# Antibody Fv substitutions against a Macrococcus GRAM domain-containing protein

Target, a GRAM domain-containing protein from Macrococcus: MDYTGQSIAANYIQGFEGVGGKLHFSEDGMEFRPHSINIQKPTPFIPYKEIKTISKRNTLGLVPNGILVTTINNDEHKFVVYKRQNIIAFLQQKQH

Starting Fv, numbered sequentially along each chain: VH: QVQLVQSGAELKKPGSSVKVSCKASGYTDTNFAINWVKQAPGQGLEWIGRIDLKKGTTHYNQDFKDKATLTVDKSTNTAYMELSSLRSEDTAVYYCARQEDLFLLDWGQGTLVTVSS VL: DIQMTQSPSTLSASVGDRVTITCKASENIFVFLSWYQQKPGKAPKLLIYGASILQTGVPSRFSGSGSGTDFTLTISSLQPDDFATYYCGQSAGSPWTFGQGTKVEVK

Backbone model:
Amino acid sequence: MDYTGQSIAANYIQGFEGVGGKLHFSEDGMEFRPHSINIQKPTPFIPYKEIKTISKRNTLGLVPNGILVTTINNDEHKFVVYKRQNIIAFLQQKQH
Amino acid sequence: QVQLVQSGAELKKPGSSVKVSCKASGYTDTNFAINWVKQAPGQGLEWIGRIDLKKGTTHYNQDFKDKATLTVDKSTNTAYMELSSLRSEDTAVYYCARQEDLFLLDWGQGTLVTVSS
Amino acid sequence: DIQMTQSPSTLSASVGDRVTITCKASENIFVFLSWYQQKPGKAPKLLIYGASILQTGVPSRFSGSGSGTDFTLTISSLQPDDFATYYCGQSAGSPWTFGQGTKVEVK
């Protein structure tokens, strides 16, 4: 499925905090957009060319709802999404 | 088998402060956070904030950022919550709770703080 | 802030009854919802986390369901030990928030 131009519901996990929002997929990368206006830290924009790995990440090892995106500079971005297999397949396609 | 043991009940005057302790034991590592929760008499649960036991990093409920201060003593694996400028509405049972991932798995026994003239 | 609304606030039931408690979130929290049991003078006890995962040592008569905004705690056959107050709590966003509680009382 091509998610380009779409936004999906997501939770972005930073340490011990979850942040509700949306993942938006542009031509060049993905951006997390929090629901609330509270600016805790800069929202991530992850260019597809900078993605090193994309893997499944289970909450507490049990809940199969998360993905881990690691960039070429070894930054880790943890998201919780619906239909994660579709998102993983899309991102793998974009990594060319 | 992580256990959280809190300090004993406190009777305080308005305008004073109190420091409640929460000692974690029975753990294999300290990669978790201690959260603090207020329960006023006959009321529900209200989240105060959390502290990373390893790093000391804090996150506060905005409603409590001028009331509560969270600290950690890494050498004793003890989290502390200090409540300042105590008022009668601060009378409550205060719980600490251990967070792994985004869930509270274990709770301390609670510490009653009573503020009266 | 994410508001958590429990229903009902009070429930009268008899031993053996099927008890259902609902919790609604004001926005999508995925499965970042926990259920707690609290008896008078005691700390809350985790029953269910991740909306549906039973905590170790919790009787199998407790179950949770839901995802997104609508969640349910079910006690399939109420036992004397189950008369208590139940809270839901969300951990999808700061501040973490709890429902107002549901007191389950002897009919």

All structures were computed, and so was every call on whether binding rose, fell or held; nothing was measured.

## CDR-H3 and the light-chain loops

The first mutant was H:Q99Y + L:E27G + L:S94R (H: and L: mark the Fv's heavy and light chains; target residues have no prefix). H:Q99 had packed on F16 and hydrogen-bonded to its backbone, while L:E27 only grazed H35, and L:S94 grazed E17 and G18. What the trio produced was far weaker predicted binding. No reliable pose emerged, so the cause was unclear, and the starting design stayed the template.

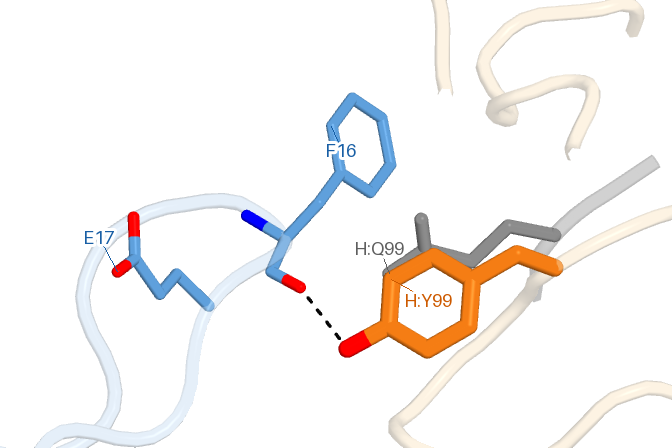
H:Q99Y near F16 and E17, with the old side chain gray, the new one orange and target residues blue. These views use one predicted model apiece and draw its polar contacts as dashes; a bond that most other predictions lack is treated as absent in the text.

Next came L:F30P, replacing a ring that lay across A9, A10, N11, V80, V81 and Y82. It hurt predicted binding badly, and the Fv could not be placed with confidence. Proline probably gave up much of that broad surface and may also have distorted CDR-L1.

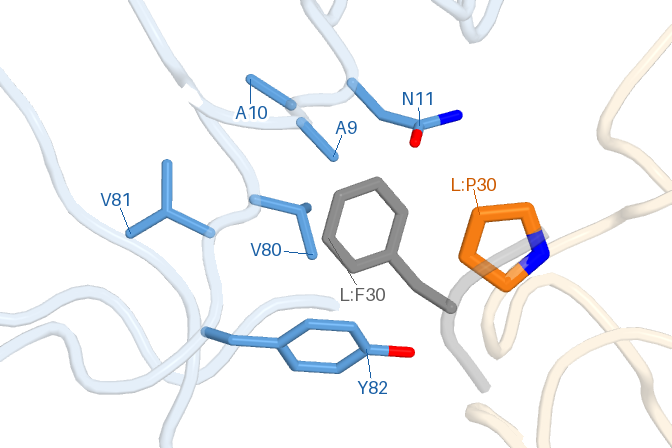
L:F30P with A9, A10, N11, V80, V81 and Y82.

In H:D52G + L:N28L + L:Y49K, the old residues had respectively packed on F16, hydrogen-bonded to Y82 and leaned on L60. The computed verdict was severe impairment. L:K49 still reached L60, but H:G52 scarcely met F16, and L:L28 touched Y82 without a hydrogen bond. H:Q99 also stopped packing on F16, and H:D101 lost its bonds to R57 and L60. The cost was plausibly spread over several sites.

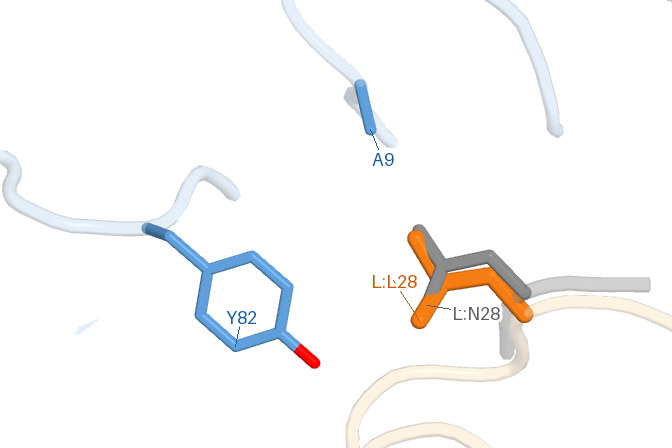
L:N28L beside A9 and Y82.

H:D101W + H:F103L changed two residues resting on T59 and L60, with H:D101 also making a salt bridge to R57 and a hydrogen bond to the L60 backbone. Per the model, affinity dropped sharply. Both replacements touched only L60, and H:R50 lost its hydrogen bond to the F16 backbone. Tryptophan could not supply the aspartate's charge, a likely part of the penalty.

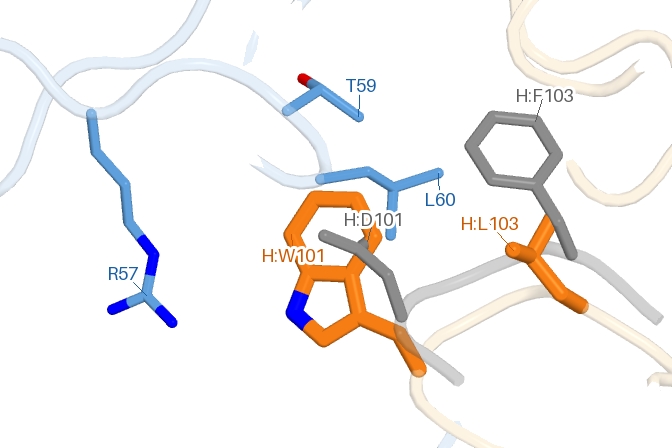
H:D101W + H:F103L with R57, T59 and L60.

H:L102R replaced a leucine lying against I13, E17 and G18. Predicted affinity stood above the template's, and this mutant became the new template. The arginine hydrogen-bonded to N11, while L:V31 gained contact with V63 and L:F32 with T59. Those gains apparently outweighed losing H:D101's bonds to R57 and L60 and H:R50's to the F16 backbone.

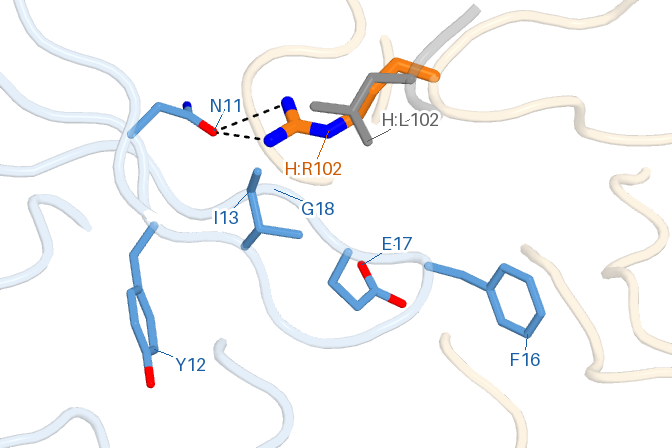
H:L102R among N11, I13, F16, E17 and G18.

H:D52G + H:F103L + L:I53R altered residues packed on F16, L60 and L62, respectively. The calculation returned a large regression from the template. H:L103 and L:R53 kept their partners, whereas H:G52 again hardly reached F16. Thinner cover over F16 may have mattered, but H:D52G was never tried alone.

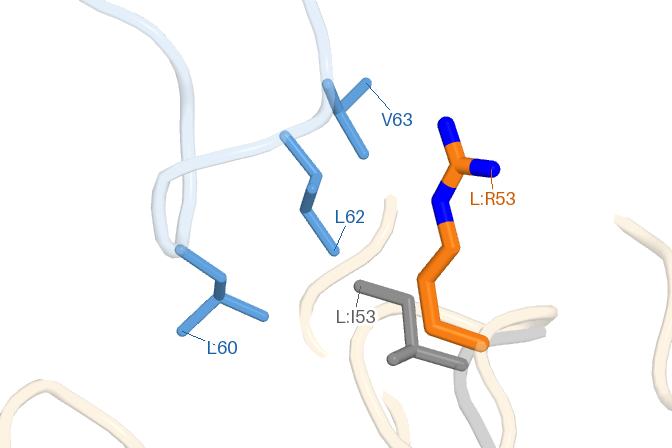
L:I53R near L60, L62 and V63.

## The loops around E17 and N11

H:H59E + L:S94A removed two hydrogen-bond partners of E17; the histidine had also packed against E17 and Q40. The result was weaker predicted binding. H:E59 put a negative charge close to E17, and L:A94 merely brushed G18. Repulsion and lost hydrogen bonds were both reasonable explanations.

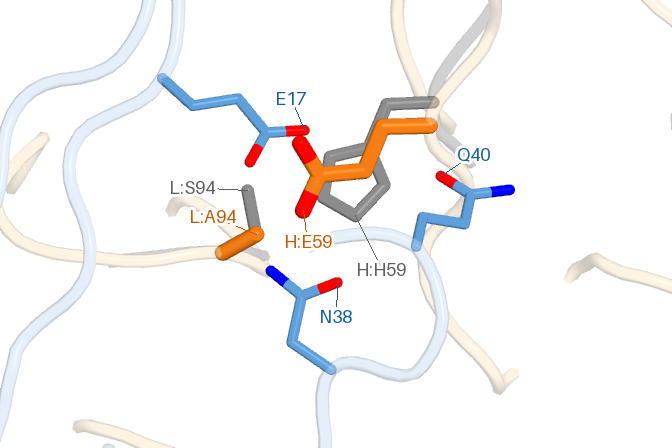
H:H59E + L:S94A with E17, N38 and Q40.

Then there was L:V31N + L:F32L + L:S94N. The valine had touched V63, the phenylalanine had touched N11, T59 and V80, and the serine had hydrogen-bonded to E17. This set helped modelled binding and was carried forward. L:N31 packed against N65 and hydrogen-bonded to it, L:L32 kept only N11, and L:N94 preserved the E17 bond. L:I53 left L62, but H:D101 regained R57, T59 and the L60 backbone. The added polar contacts probably helped, though no single substitution could be credited.

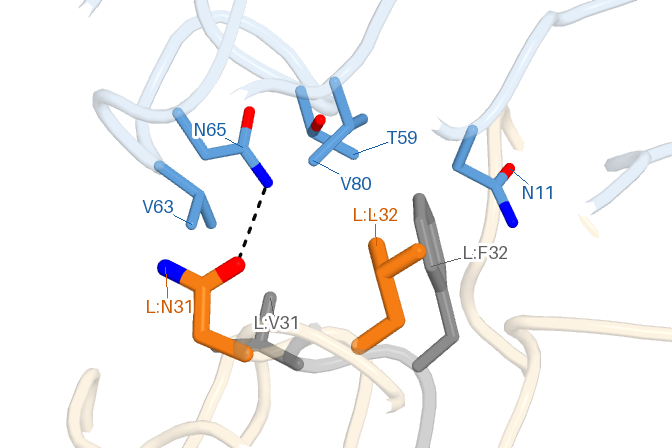
L:F32L + L:V31N with N11, T59, V63, N65 and V80.

In H:T57E + H:R102M, the threonine had no lasting target contact, while the arginine had bonded to N11 and packed on T59. The computed verdict was improvement, and the pair entered the template. H:E57 formed a salt bridge with K41, and H:M102 lay against I13, E17 and T59. The new charge pair, the flexible nonpolar side chain, or both could have been responsible.

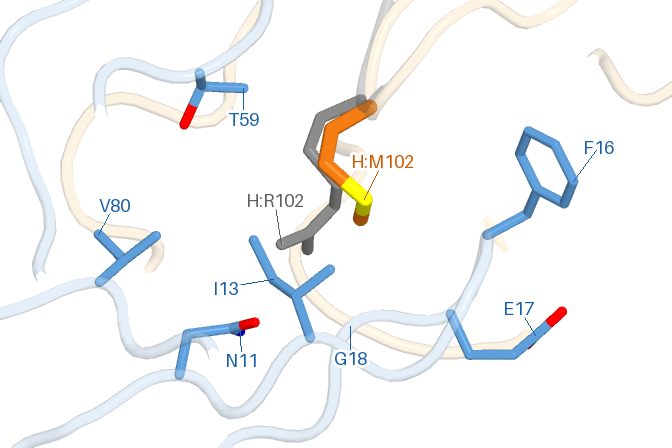
H:R102M with N11, I13, F16, E17, G18, T59 and V80 nearby.

## The edges of the T59–V63 loop, F16 and Y82

H:N31R + L:G50L changed two residues that had only skimmed the target, at F16 and V63 respectively. The model put affinity far below the template's. H:R31 stayed marginal, while L:L50 packed on T59 and V63, and L:I53 also reached V63. However, H:M102 and H:F103 lost T59, and H:D101 lost its L60 backbone bond. The leucine seemed to crowd CDR-H3 away from this loop.

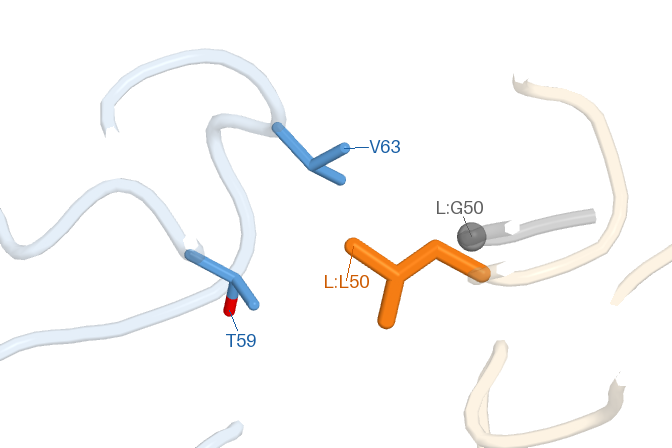
L:G50L beside T59 and V63.

In L:N28Q + L:G50L + L:G93R, the asparagine had packed on Y82 and hydrogen-bonded to it, and the glycines had grazed V63 and G18. Predicted affinity fell well short of the template's. L:Q28 kept both Y82 interactions, and L:R93 only brushed G18, G20 and H35. L:L50 and L:I53 made the same new contacts as before, H:M102 again lost T59, and H:D101 again lost its L60 bond; H:R50 also stopped packing on F16. The repetition cast suspicion on L:G50L without isolating it.

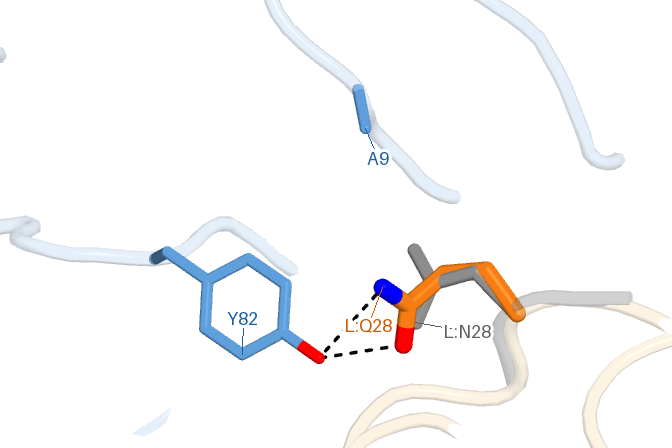
L:N28Q beside A9 and Y82.

H:A33L + L:N28D + L:F30L replaced an alanine against F16, the Y82-bonding asparagine and the ring spanning A9–N11 and V80–Y82. The model showed a major setback. Local contacts mostly survived: L:L30 lost only A9, and L:L32 gained V80. Elsewhere, the salt bridges from H:R50 to E17 and H:E57 to K41 disappeared, as did H:Q99's packing on F16. Extra bulk at H:33 may have displaced its neighbors.

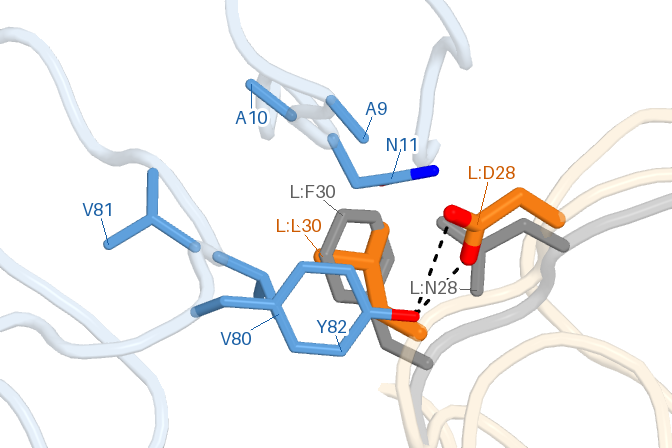
L:F30L + L:N28D with A9, A10, N11, V80, V81 and Y82.

## CDR-H2 and the light-chain face near N11

H:T58G came next, at a residue whose backbone had hydrogen-bonded to Q40. It left predicted binding about the same, and the template was retained. The glycine made no steady contact, the E17 and K41 salt bridges were lost, and H:H59 stopped packing on E17. The contacts did not explain why this cost so little.

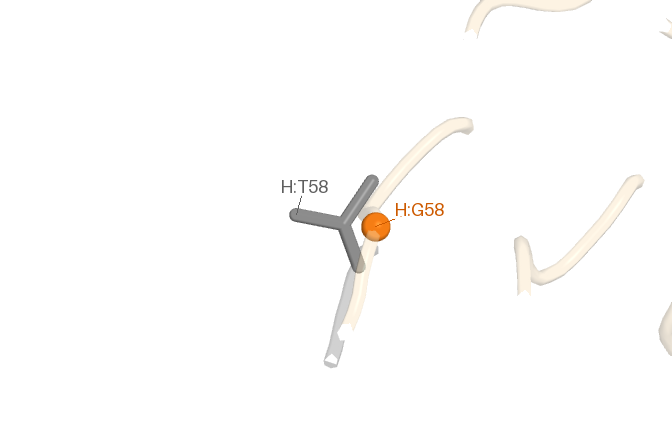
H:T58G, with no target residue close enough to be drawn.

In L:N28G + L:L32D + L:Y49T, the old residues had engaged Y82, N11 and the L60/L62/V63 cluster, respectively. The computed verdict was heavy impairment, with no trustworthy pose. Stripping two contacting side chains while adding a charge near N11 may have been too much at once.

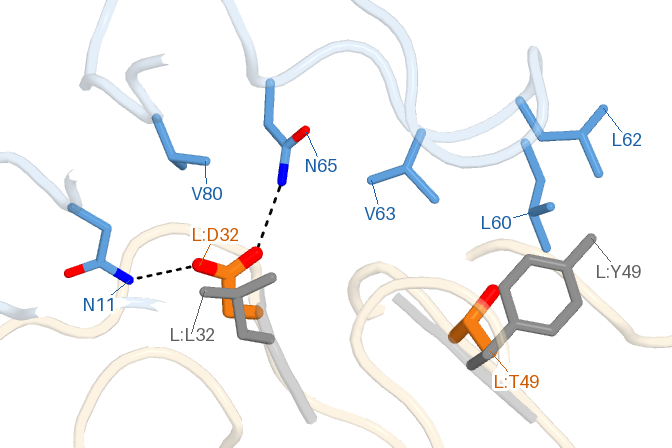
L:L32D + L:Y49T with N11, L60, L62, V63, N65 and V80.

L:L32E changed just the leucine that packed on N11. Per the model, affinity fell steeply, and again no dependable pose was found. Phenylalanine and leucine had both been accommodated here, so the site probably disfavored a partly buried carboxylate, which would also fit the L:L32D mutant.

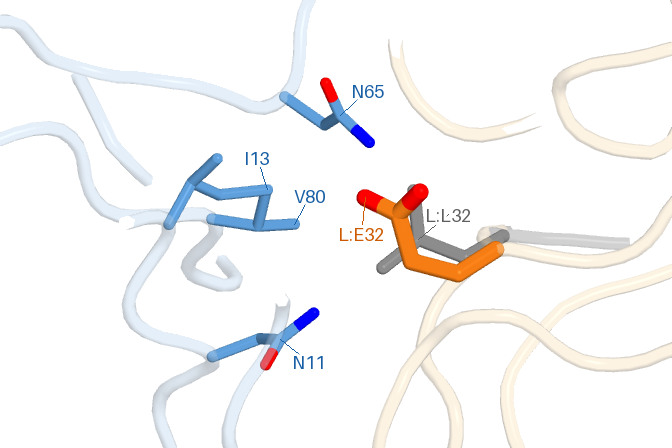
L:L32E with N11, I13, N65 and V80.

## What this target wants from a binder

The best design carried H:T57E + H:L102M + L:V31N + L:F32L + L:S94N. It had a confidently modelled interface and far better predicted binding than the start.

Its sequence: VH: QVQLVQSGAELKKPGSSVKVSCKASGYTDTNFAINWVKQAPGQGLEWIGRIDLKKGETHYNQDFKDKATLTVDKSTNTAYMELSSLRSEDTAVYYCARQEDMFLLDWGQGTLVTVSS VL: DIQMTQSPSTLSASVGDRVTITCKASENIFNLLSWYQQKPGKAPKLLIYGASILQTGVPSRFSGSGSGTDFTLTISSLQPDDFATYYCGQSAGNPWTFGQGTKVEVK

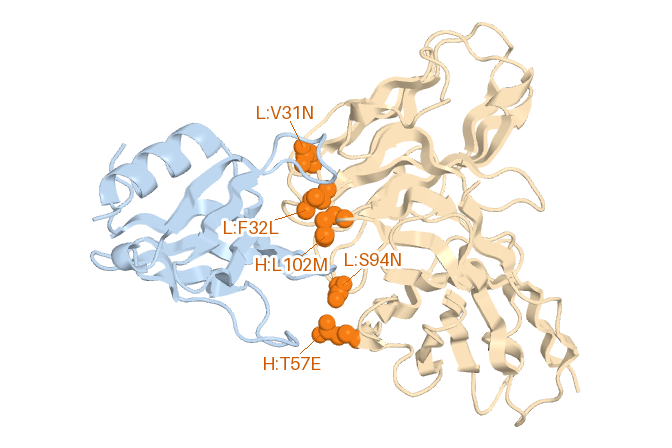
The whole final complex, with the target pale blue, the binder pale orange and side chains that differ from the start as orange spheres.

The predictions favored a broad nonpolar side chain at L:30, ideally phenylalanine, over A9–N11 and V80–Y82, and an uncharged, hydrophobic one at L:32. They also favored keeping the aromatics H:F103 and L:Y49 against L60 and V63, and H:A33, H:R50, H:D52 and H:Q99 around F16, although those preferences came from combined substitutions or contacts alone. At H:102, arginine beat leucine, and methionine served in the best design, suggesting a long, flexible side chain.

The favored polar contacts matched the target's charges: acids at H:101 and H:57 faced R57 and K41, while H:R50, H:H59 and L:N94 met E17. Amides at L:28 and L:31 bonded to Y82 and N65. The K41 bridge looked less essential, since H:T58G lost it at little predicted cost.

The predictions argued most directly against proline at L:30 and an acid at L:32, and more tentatively against an acid at H:59, glycine at H:52 and bulk at L:50. New contacts near T59 and V63 did not pay off when CDR-H3 lost its own hold on that loop.